Interviewer: The target is Recombinase zinc beta ribbon domain-containing protein.

Target sequence: MQRKCHRCDRLYTPTDHNTWCPDCVAGKPVVPRKTAKQVAKENRKRMEQAYKYARYCVQCGKRFYTNKANKMICGEWECEEKQQKQLLQARRTKERTLRGM

Starting minibinder sequence: SSRRDRRLLRRIDSLVNELIRRALRAGSAEAFIRNLKRRVKSPKIRMIAYTQSLTILVEAIDKAVGDDRTSNMLMDIMALVNRELSKMQ

Predicted complex (target, then binder):
Amino acid sequence: MQRKCHRCDRLYTPTDHNTWCPDCVAGKPVVPRKTAKQVAKENRKRMEQAYKYARYCVQCGKRFYTNKANKMICGEWECEEKQQKQLLQARRTKERTLRGM
Amino acid sequence: SSRRDRRLLRRIDSLVNELIRRALRAGSAEAFIRNLKRRVKSPKIRMIAYTQSLTILVEAIDKAVGDDRTSNMLMDIMALVNRELSKMQ
Repeated sequence: MQRKCHRCDRLYTPTDHNTWCPDCVAGKPVVPRKTAKQVAKENRKRMEQAYKYARYCVQCGKRFYTNKANKMICGEWECEEKQQKQLLQARRTKERTLRGM
Repeated sequence: SSRRDRRLLRRIDSLVNELIRRALRAGSAEAFIRNLKRRVKSPKIRMIAYTQSLTILVEAIDKAVGDDRTSNMLMDIMALVNRELSKMQ
């Protein structure tokens, strides 16, 4: 009959009323919890495996992932709005330049 | 404005396209900014050229679908243009 160690969550066979596995009772190191850095690295690898493209937003420089070949914005509303405003300004500037010539 | 500047205004799209092609051949997005600054001295005309570059780059990125190296370079150029525009405003 297996029990879950209350310290490390590993399964063990209890000999008595112990709530810790023999390794934890003996004071052996518990496998450390993943660090924030390790979690971030694993998430990045998972995202790179799940998405075809890994890119940097042309507005804010933030790393983002997408399956859309021509996506250049991270999807944050501020970046989308700024991009739309700049492209609209570019169209208006082009029209004014051609009209003034 | 100078007579040189009027001629550049008339040819801004052609100039921008030329400088994009040169940057792609050089493998350097910074080459675009450097060459634009060399060719266009007036700050007002530079702002117009950078602004027109945004539209041209969006279209070029769409056409470069399937060519990741070219697409990434074009997006790098666009990020640098956005940085230059932010410095001006």

Designer: All structures and binding effects here are computed from modelled interfaces, not measured.

Interviewer: How would you classify the binder substitution p.Thr51Gln?

Designer: Thr51, in helix 3, rests against target Ala90. The change is predicted to be strongly affinity-enhancing, and this design becomes the incumbent, the best so far and the base for further changes. Gln51 keeps that contact and hydrogen-bonds to target Thr93, probably thanks to its longer reach, though contacts also shift elsewhere.

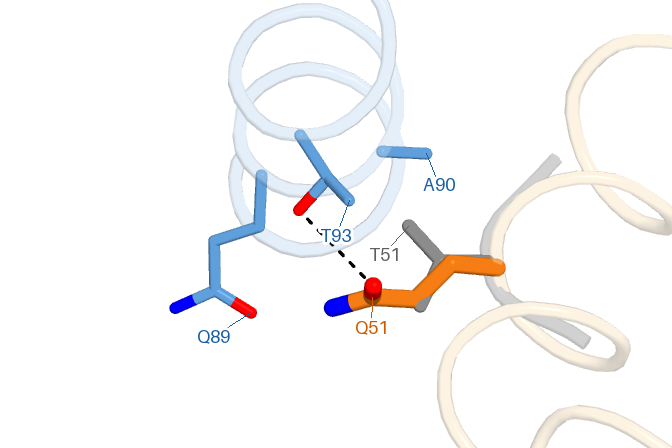
The p.Thr51Gln site with target Gln89, Ala90 and Thr93, showing the old side chain in gray, the new in orange and target residues in blue. Each close-up shows one of several predicted models, with close polar atoms joined by dashes; some don't hold up in repeat predictions, and the text doesn't count them.

Interviewer: What is the expected outcome of p.Leu54Tyr with p.Asp68Ile?

Designer: Leu54 in helix 3 lies against target Gln86, and Asp68 in helix 4 grazes target Tyr53. Predicted binding is greatly diminished, so the incumbent stays. Tyr54 hydrogen-bonds to target Gln59 and Gln83, and Ile68 meets target Tyr53, but binder Val58 loses target Leu87. The bulky ring may disturb the fit, although neither substitution is isolated.

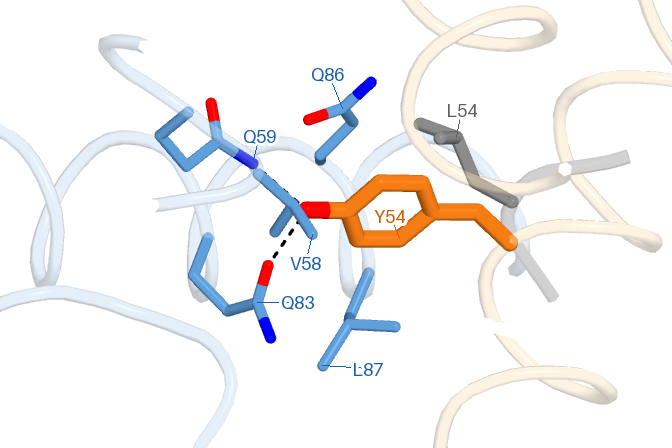
The p.Leu54Tyr site with target Val58, Gln59, Gln83, Gln86 and Leu87.

Interviewer: Describe the change in predicted affinity from p.Ser1Met.

Designer: Ser1, at the binder's tip, shares a backbone hydrogen bond with target Gly100. Predicted affinity holds steady, and the change is dropped. Met1 has no lasting partner, which suggests that the terminal bond contributes little.

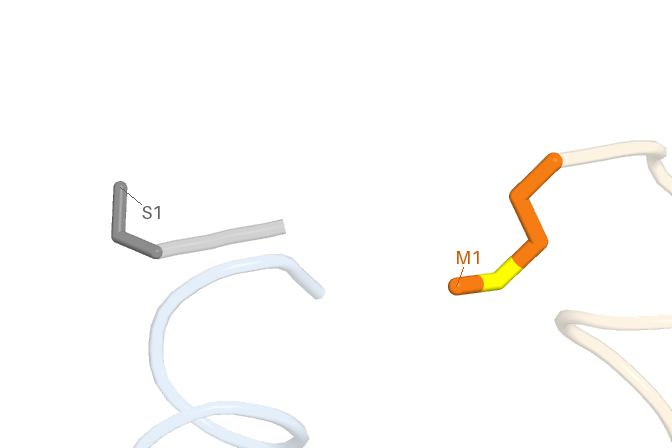
The p.Ser1Met site, with the old binder laid onto the new pose and no target residue near enough to draw.

Interviewer: Would p.Asp62Asn compromise the binder's hold?

Designer: Asp62 in helix 3 hydrogen-bonds to target Asn70. The modelled hold stays about the same, so aspartate remains. Asn62 bonds to the same partner, implying that a polar group matters more here than a negative charge.

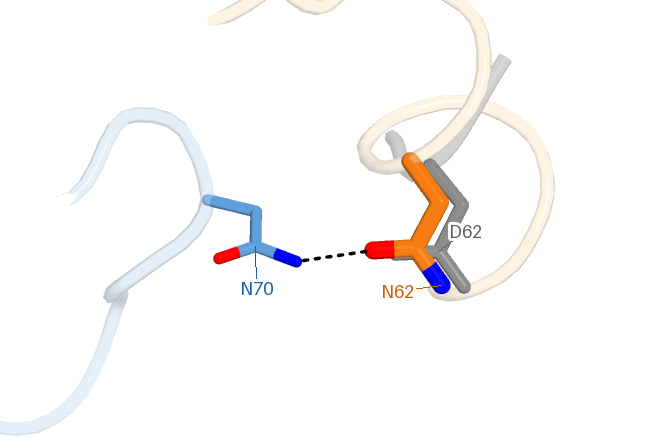
The p.Asp62Asn site with target Asn70.

Interviewer: If p.Asp5Leu were made, would binding suffer?

Designer: Asp5 in helix 1 only brushes target Thr97. Binding is expected to hold steady, and the incumbent stands. Leu5 makes equally faint contact, so its hydrophobic side chain probably finds little surface to cover.

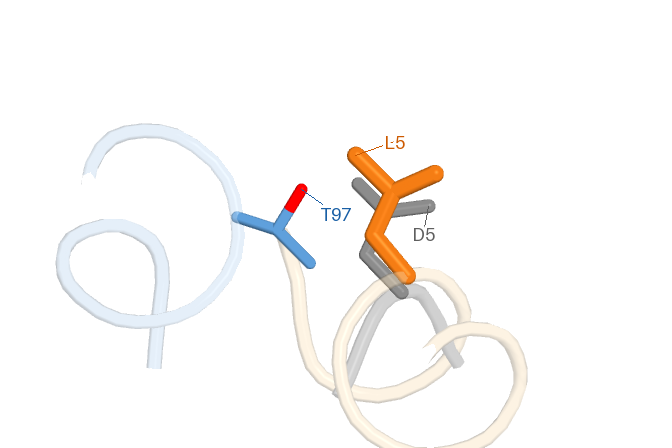
The p.Asp5Leu site with target Thr97.

Interviewer: Should I prioritize p.Gln51Val when choosing binders to make?

Designer: Gln51 touches target Ala90 and hydrogen-bonds to target Thr93. Deprioritize this design, because predicted binding falls sharply. It cannot be placed on the target with confidence, so its contacts are unknown. Valine lacks both glutamine's reach and the hydroxyl of the similarly sized threonine, which may mean this site prefers a polar group.

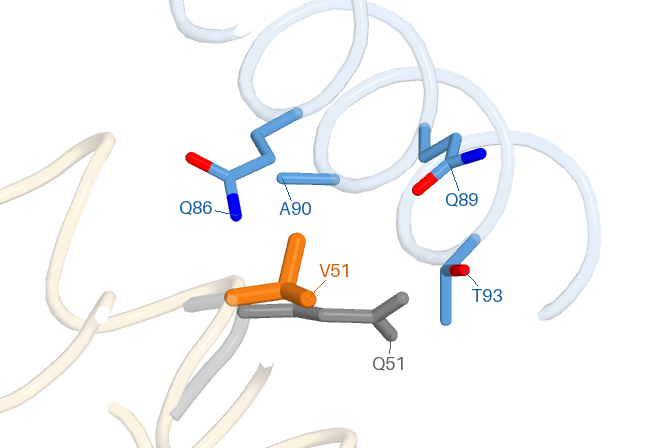
The p.Gln51Val variant laid onto the earlier design's pose, with target Gln86, Gln89, Ala90 and Thr93.

Interviewer: Is p.Ser2Thr affinity-enhancing, affinity-reducing or neutral?

Designer: Ser2, in the binder's opening loop, skims target Gly100. The prediction is neutral, and serine stays. Thr2 lightly touches target Leu98, Arg99 and Gly100, apparently too loosely for an extra methyl group to matter.

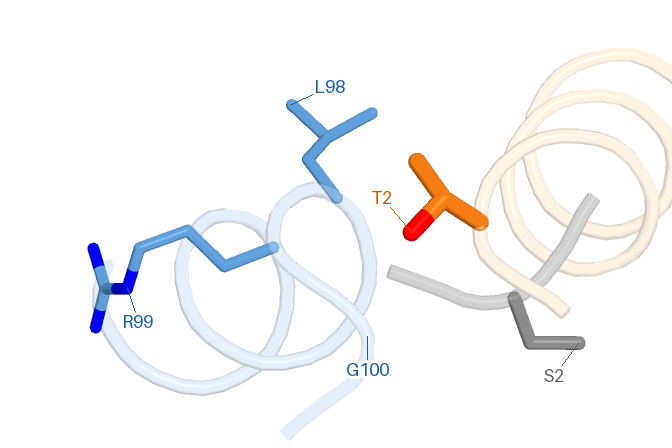
The p.Ser2Thr site with target Leu98, Arg99 and Gly100.

Interviewer: What should I expect from p.Ser1Gln?

Designer: The incumbent's Ser1 still has its backbone bond to target Gly100. Expect essentially unchanged binding, so this is not adopted. Like methionine, glutamine finds no stable contact, plausibly because the chain end is mobile.

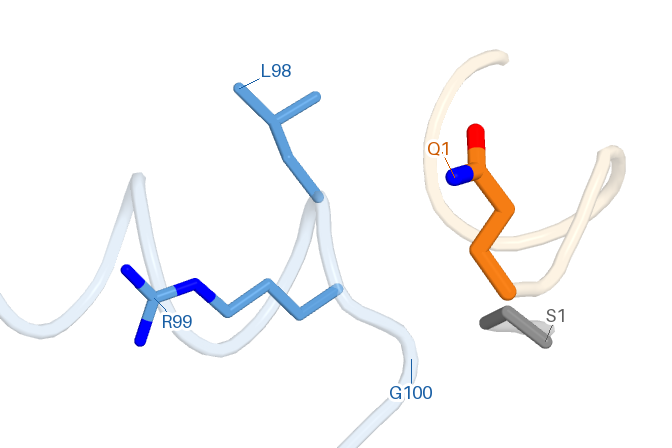
The p.Ser1Gln site with target Leu98, Arg99 and Gly100.

Interviewer: How does predicted affinity respond to p.Arg6Trp?

Designer: Arg6 in helix 1 just reaches target Leu98. Predicted affinity stays level, and arginine is retained. Trp6 does settle against that leucine, a reasonable hydrophobic pairing, but perhaps one too peripheral to help.

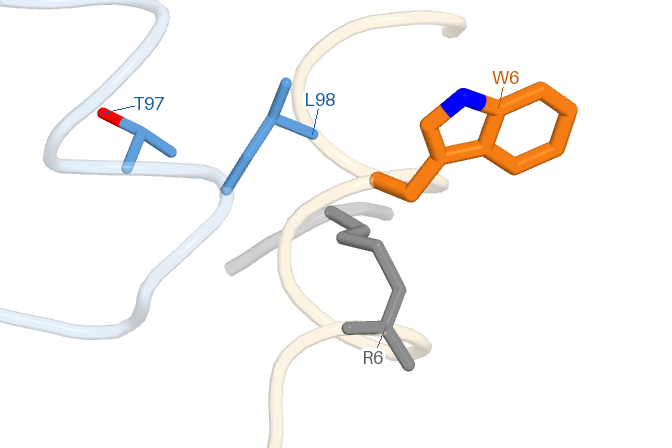
The p.Arg6Trp site with target Thr97 and Leu98.

Interviewer: Is p.Met75Ile likely to loosen the hold on the target?

Designer: Met75 in helix 4 nestles among target Arg55, Asn70 and Met72. Yes, the predicted hold weakens, so methionine stays. Ile75 keeps the other partners but loses target Asn70. A shorter, branched side chain probably cannot follow this surface as flexible methionine does, even though both are hydrophobic.

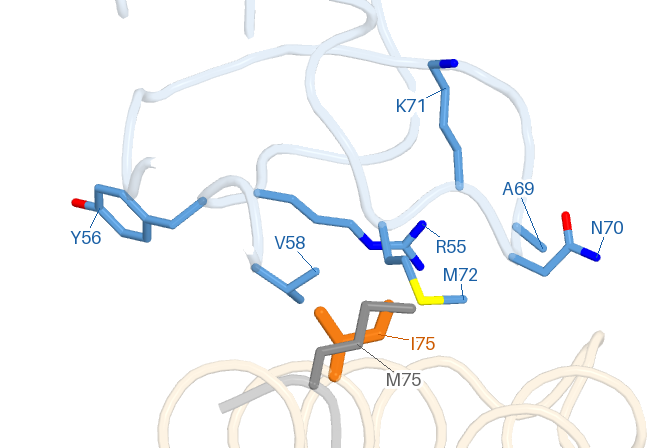
The p.Met75Ile site with target residues including Arg55, Val58, Asn70 and Met72.

Interviewer: Would binding suffer with p.Asp13Ile?

Designer: Asp13 in helix 1 has only glancing contact with target Lys94. No, predicted binding is about the same, and the incumbent remains. Ile13 leans on that lysine and helix 1 gains other contacts, but binder Gln51 and Asn82 lose their hydrogen bonds to target Thr93 and Gln83, respectively. The gains and losses may cancel.

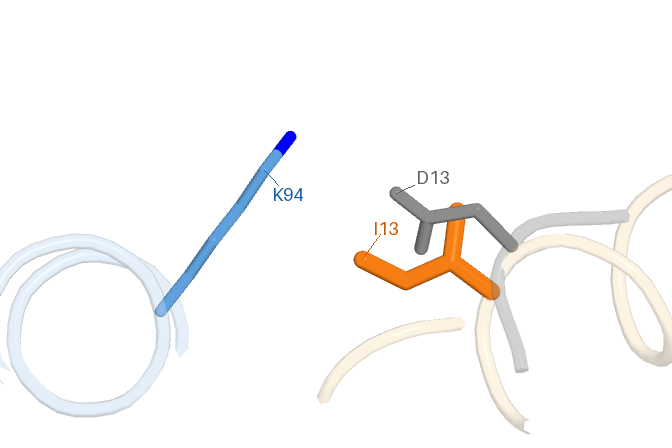
The p.Asp13Ile site with target Lys94.

Interviewer: Does p.Thr55Leu deserve priority?

Designer: Thr55 in helix 3 grazes target Leu87 and Ala90. Yes, predicted binding rises, making this the incumbent. Leu55 fits against target Ala90, Arg91 and Lys94. Arginine and lysine have long hydrocarbon stems beneath their charges, and leucine likely covers these better than a small polar residue can.

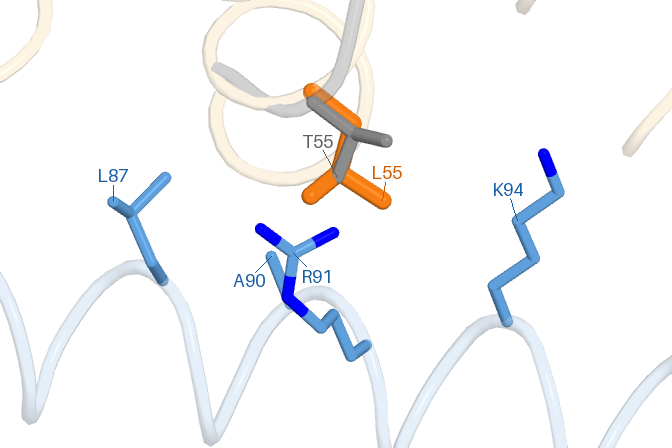
The p.Thr55Leu site with target Leu87, Ala90, Arg91 and Lys94.

Interviewer: Classify the design combining p.Ile56Thr and p.Asp67Asn.

Designer: Neither Ile56 in helix 3 nor Asp67 in the following loop consistently touches the target. The pair is predicted to be neutral and is set aside. The replacements also lack lasting contacts, which probably explains the indifference.

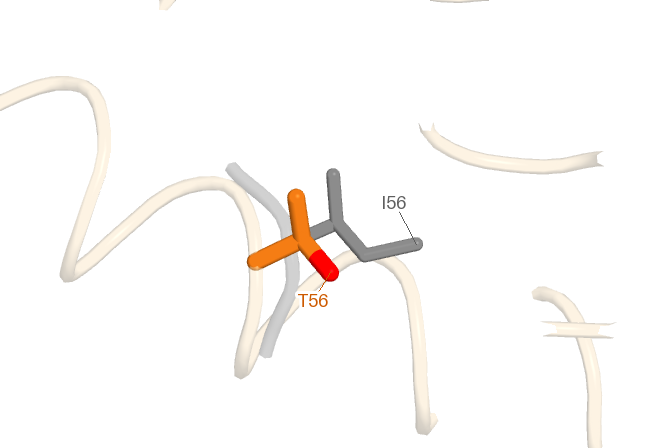
The p.Ile56Thr site, with no target residue close enough to show.

Interviewer: What binding outcome is expected for p.Ser1Val?

Designer: In this incumbent, Ser1 rests against target Gly100. Binding is expected to be much the same, so serine remains. Val1 has no settled partner, again suggesting that the first side chain matters little.

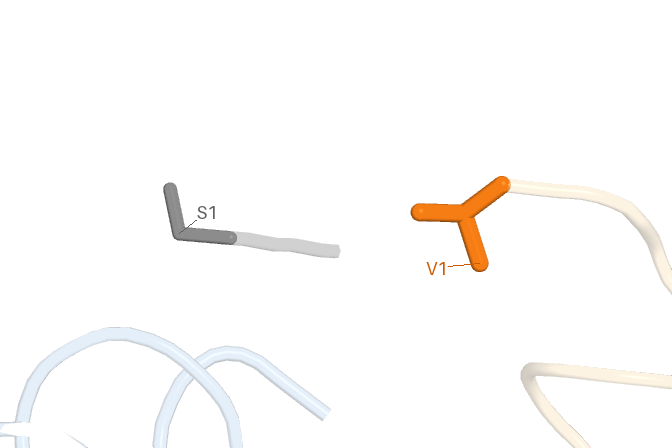
The p.Ser1Val site, with the old binder overlaid on the new pose and no target residue within drawing range.

Interviewer: What happens to predicted affinity with p.Leu55Asp and p.Met75Glu together?

Designer: Leu55 covers target Ala90, Arg91 and Lys94, while Met75 meets target Arg55, Asn70 and Met72. Predicted affinity falls steeply, and the incumbent stands. No reliable bound arrangement emerges. Despite the positive target residues nearby, burying carboxylates probably costs too much in lost hydration, though the damage cannot be assigned to either substitution alone.

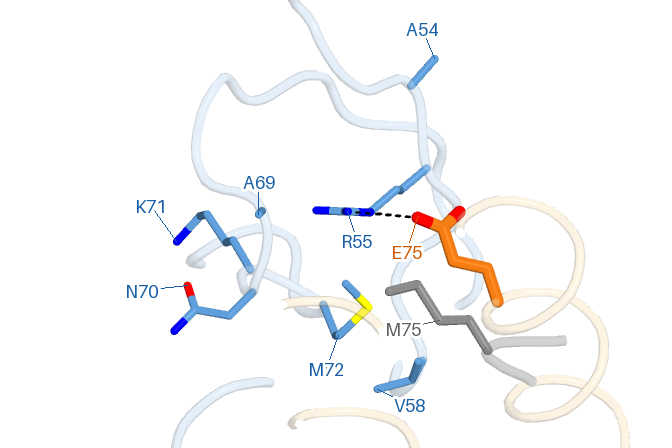
The p.Met75Glu site with target residues including Arg55, Val58, Asn70 and Met72.

Interviewer: Would p.Asp5Gly compromise the hold?

Designer: Asp5 still only brushes target Thr97. The hold is predicted to tighten, and this becomes the incumbent. Gly5 is just as marginal a contact, so its own interactions do not explain the gain. Elsewhere, binder Ser2 gains a backbone hydrogen bond with target Leu98, while binder Gln51 and Gln52 settle against target Thr93 and Lys94. Since leucine also removes the charge without benefit, glycine's flexibility may be what helps.

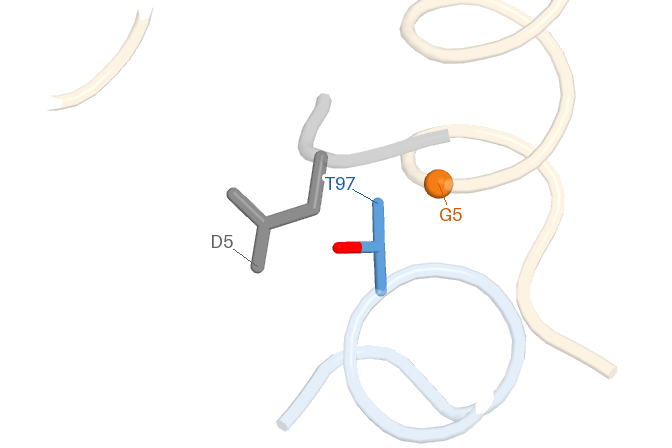
The p.Asp5Gly site with target Thr97.

Interviewer: If p.Val16Ile and p.Gln52Leu were both made, would binding suffer?

Designer: Val16 in helix 1 has no regular target partner, and Gln52 in helix 3 lies along target Lys94. No, computed binding holds steady, and neither is kept. Ile16 stays uninvolved and Leu52 meets the same lysine, so either side chain seems able to supply that contact.

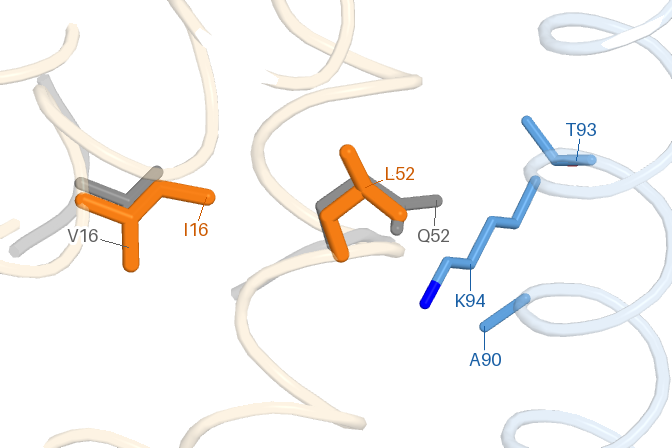
The p.Gln52Leu and p.Val16Ile sites with target Ala90, Thr93 and Lys94.

Interviewer: Should I prioritize p.Lys44Arg with p.Ser71Val?

Designer: Lys44 in helix 3 and Ser71 in helix 4 both lack persistent target contacts. Yes, predicted binding rises, and both enter the incumbent. Arg44 still has no steady partner, while Val71 skims target Arg55 and Ala69. That target arginine gains a salt bridge with binder Asp68 and a hydrogen bond with binder Asn72. Valine may help organize this patch, but the credit belongs to the pair.

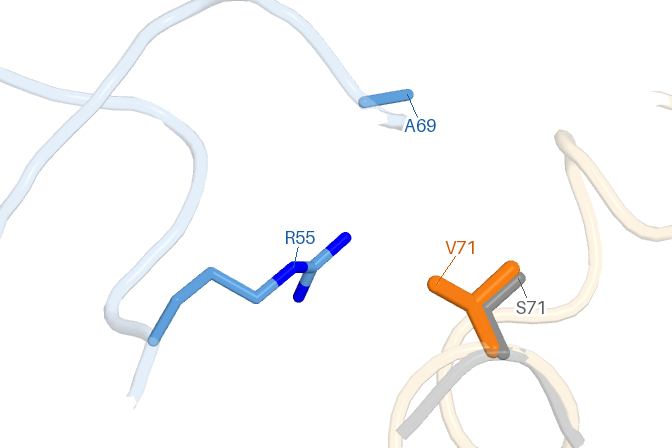
The p.Ser71Val site with target Arg55 and Ala69.

Interviewer: How do you classify p.Ser1Leu with p.Leu54Asp?

Designer: Ser1 now contacts target Leu98, and Leu54 lies against target Gln86. The design is predicted to be strongly affinity-reducing and is not kept. Leu1 preserves its contact, but Asp54 only grazes target Gln86 and Leu87, and the salt bridge from binder Asp68 to target Arg55 disappears. Given the tolerance at position 1, the short, charged aspartate is the likelier cause, though it is not tested alone.

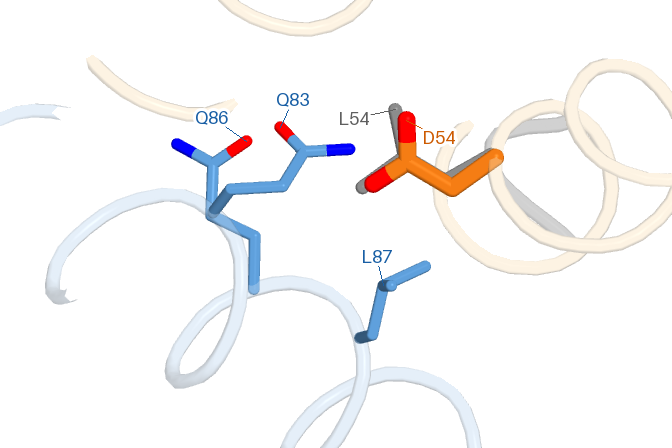
The p.Leu54Asp site with target Gln83, Gln86 and Leu87.

Interviewer: Which design is best overall?

Designer: The incumbent carrying p.Asp5Gly, p.Lys44Arg, p.Thr51Gln, p.Thr55Leu and p.Ser71Val. Its predicted binding is far better than the starting design's, and its interface is modelled with confidence.

Final sequence: SSRRGRRLLRRIDSLVNELIRRALRAGSAEAFIRNLKRRVKSPRIRMIAYQQSLLILVEAIDKAVGDDRTVNMLMDIMALVNRELSKMQ

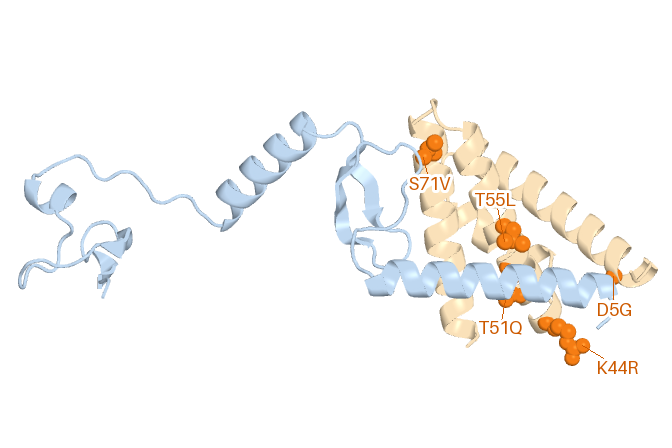
The whole final complex, with the target pale blue, the binder pale orange and side chains that differ from the start as orange spheres.

Interviewer: What does this target want from a binder?

Designer: The predictions favor two main contact surfaces. Binder helix 3 follows the target helix from Gln86 to Lys94, with a long polar glutamine at binder position 51 and leucines at 54 and 55. Further along, either aspartate or asparagine at binder position 62 can hydrogen-bond to target Asn70.

Binder helix 4 covers the target's strand and loop patch around Arg55, Val58 and Met72. There the predictions favor flexible methionine at binder position 75, with binder Asp68 and Asn72 engaging target Arg55. They also favor binder Val71 and Arg44 as a pair, and glycine at position 5.

They argue against valine at binder position 51, isoleucine at 75, and the combinations that put acids at 54, 55 or 75 or tyrosine at 54. Changes at the binder's tip and larger hydrophobic residues on helix 1 bring no predicted gain. Extra contacts alone are a poor guide, and the favored designs preserve the fit of both main surfaces.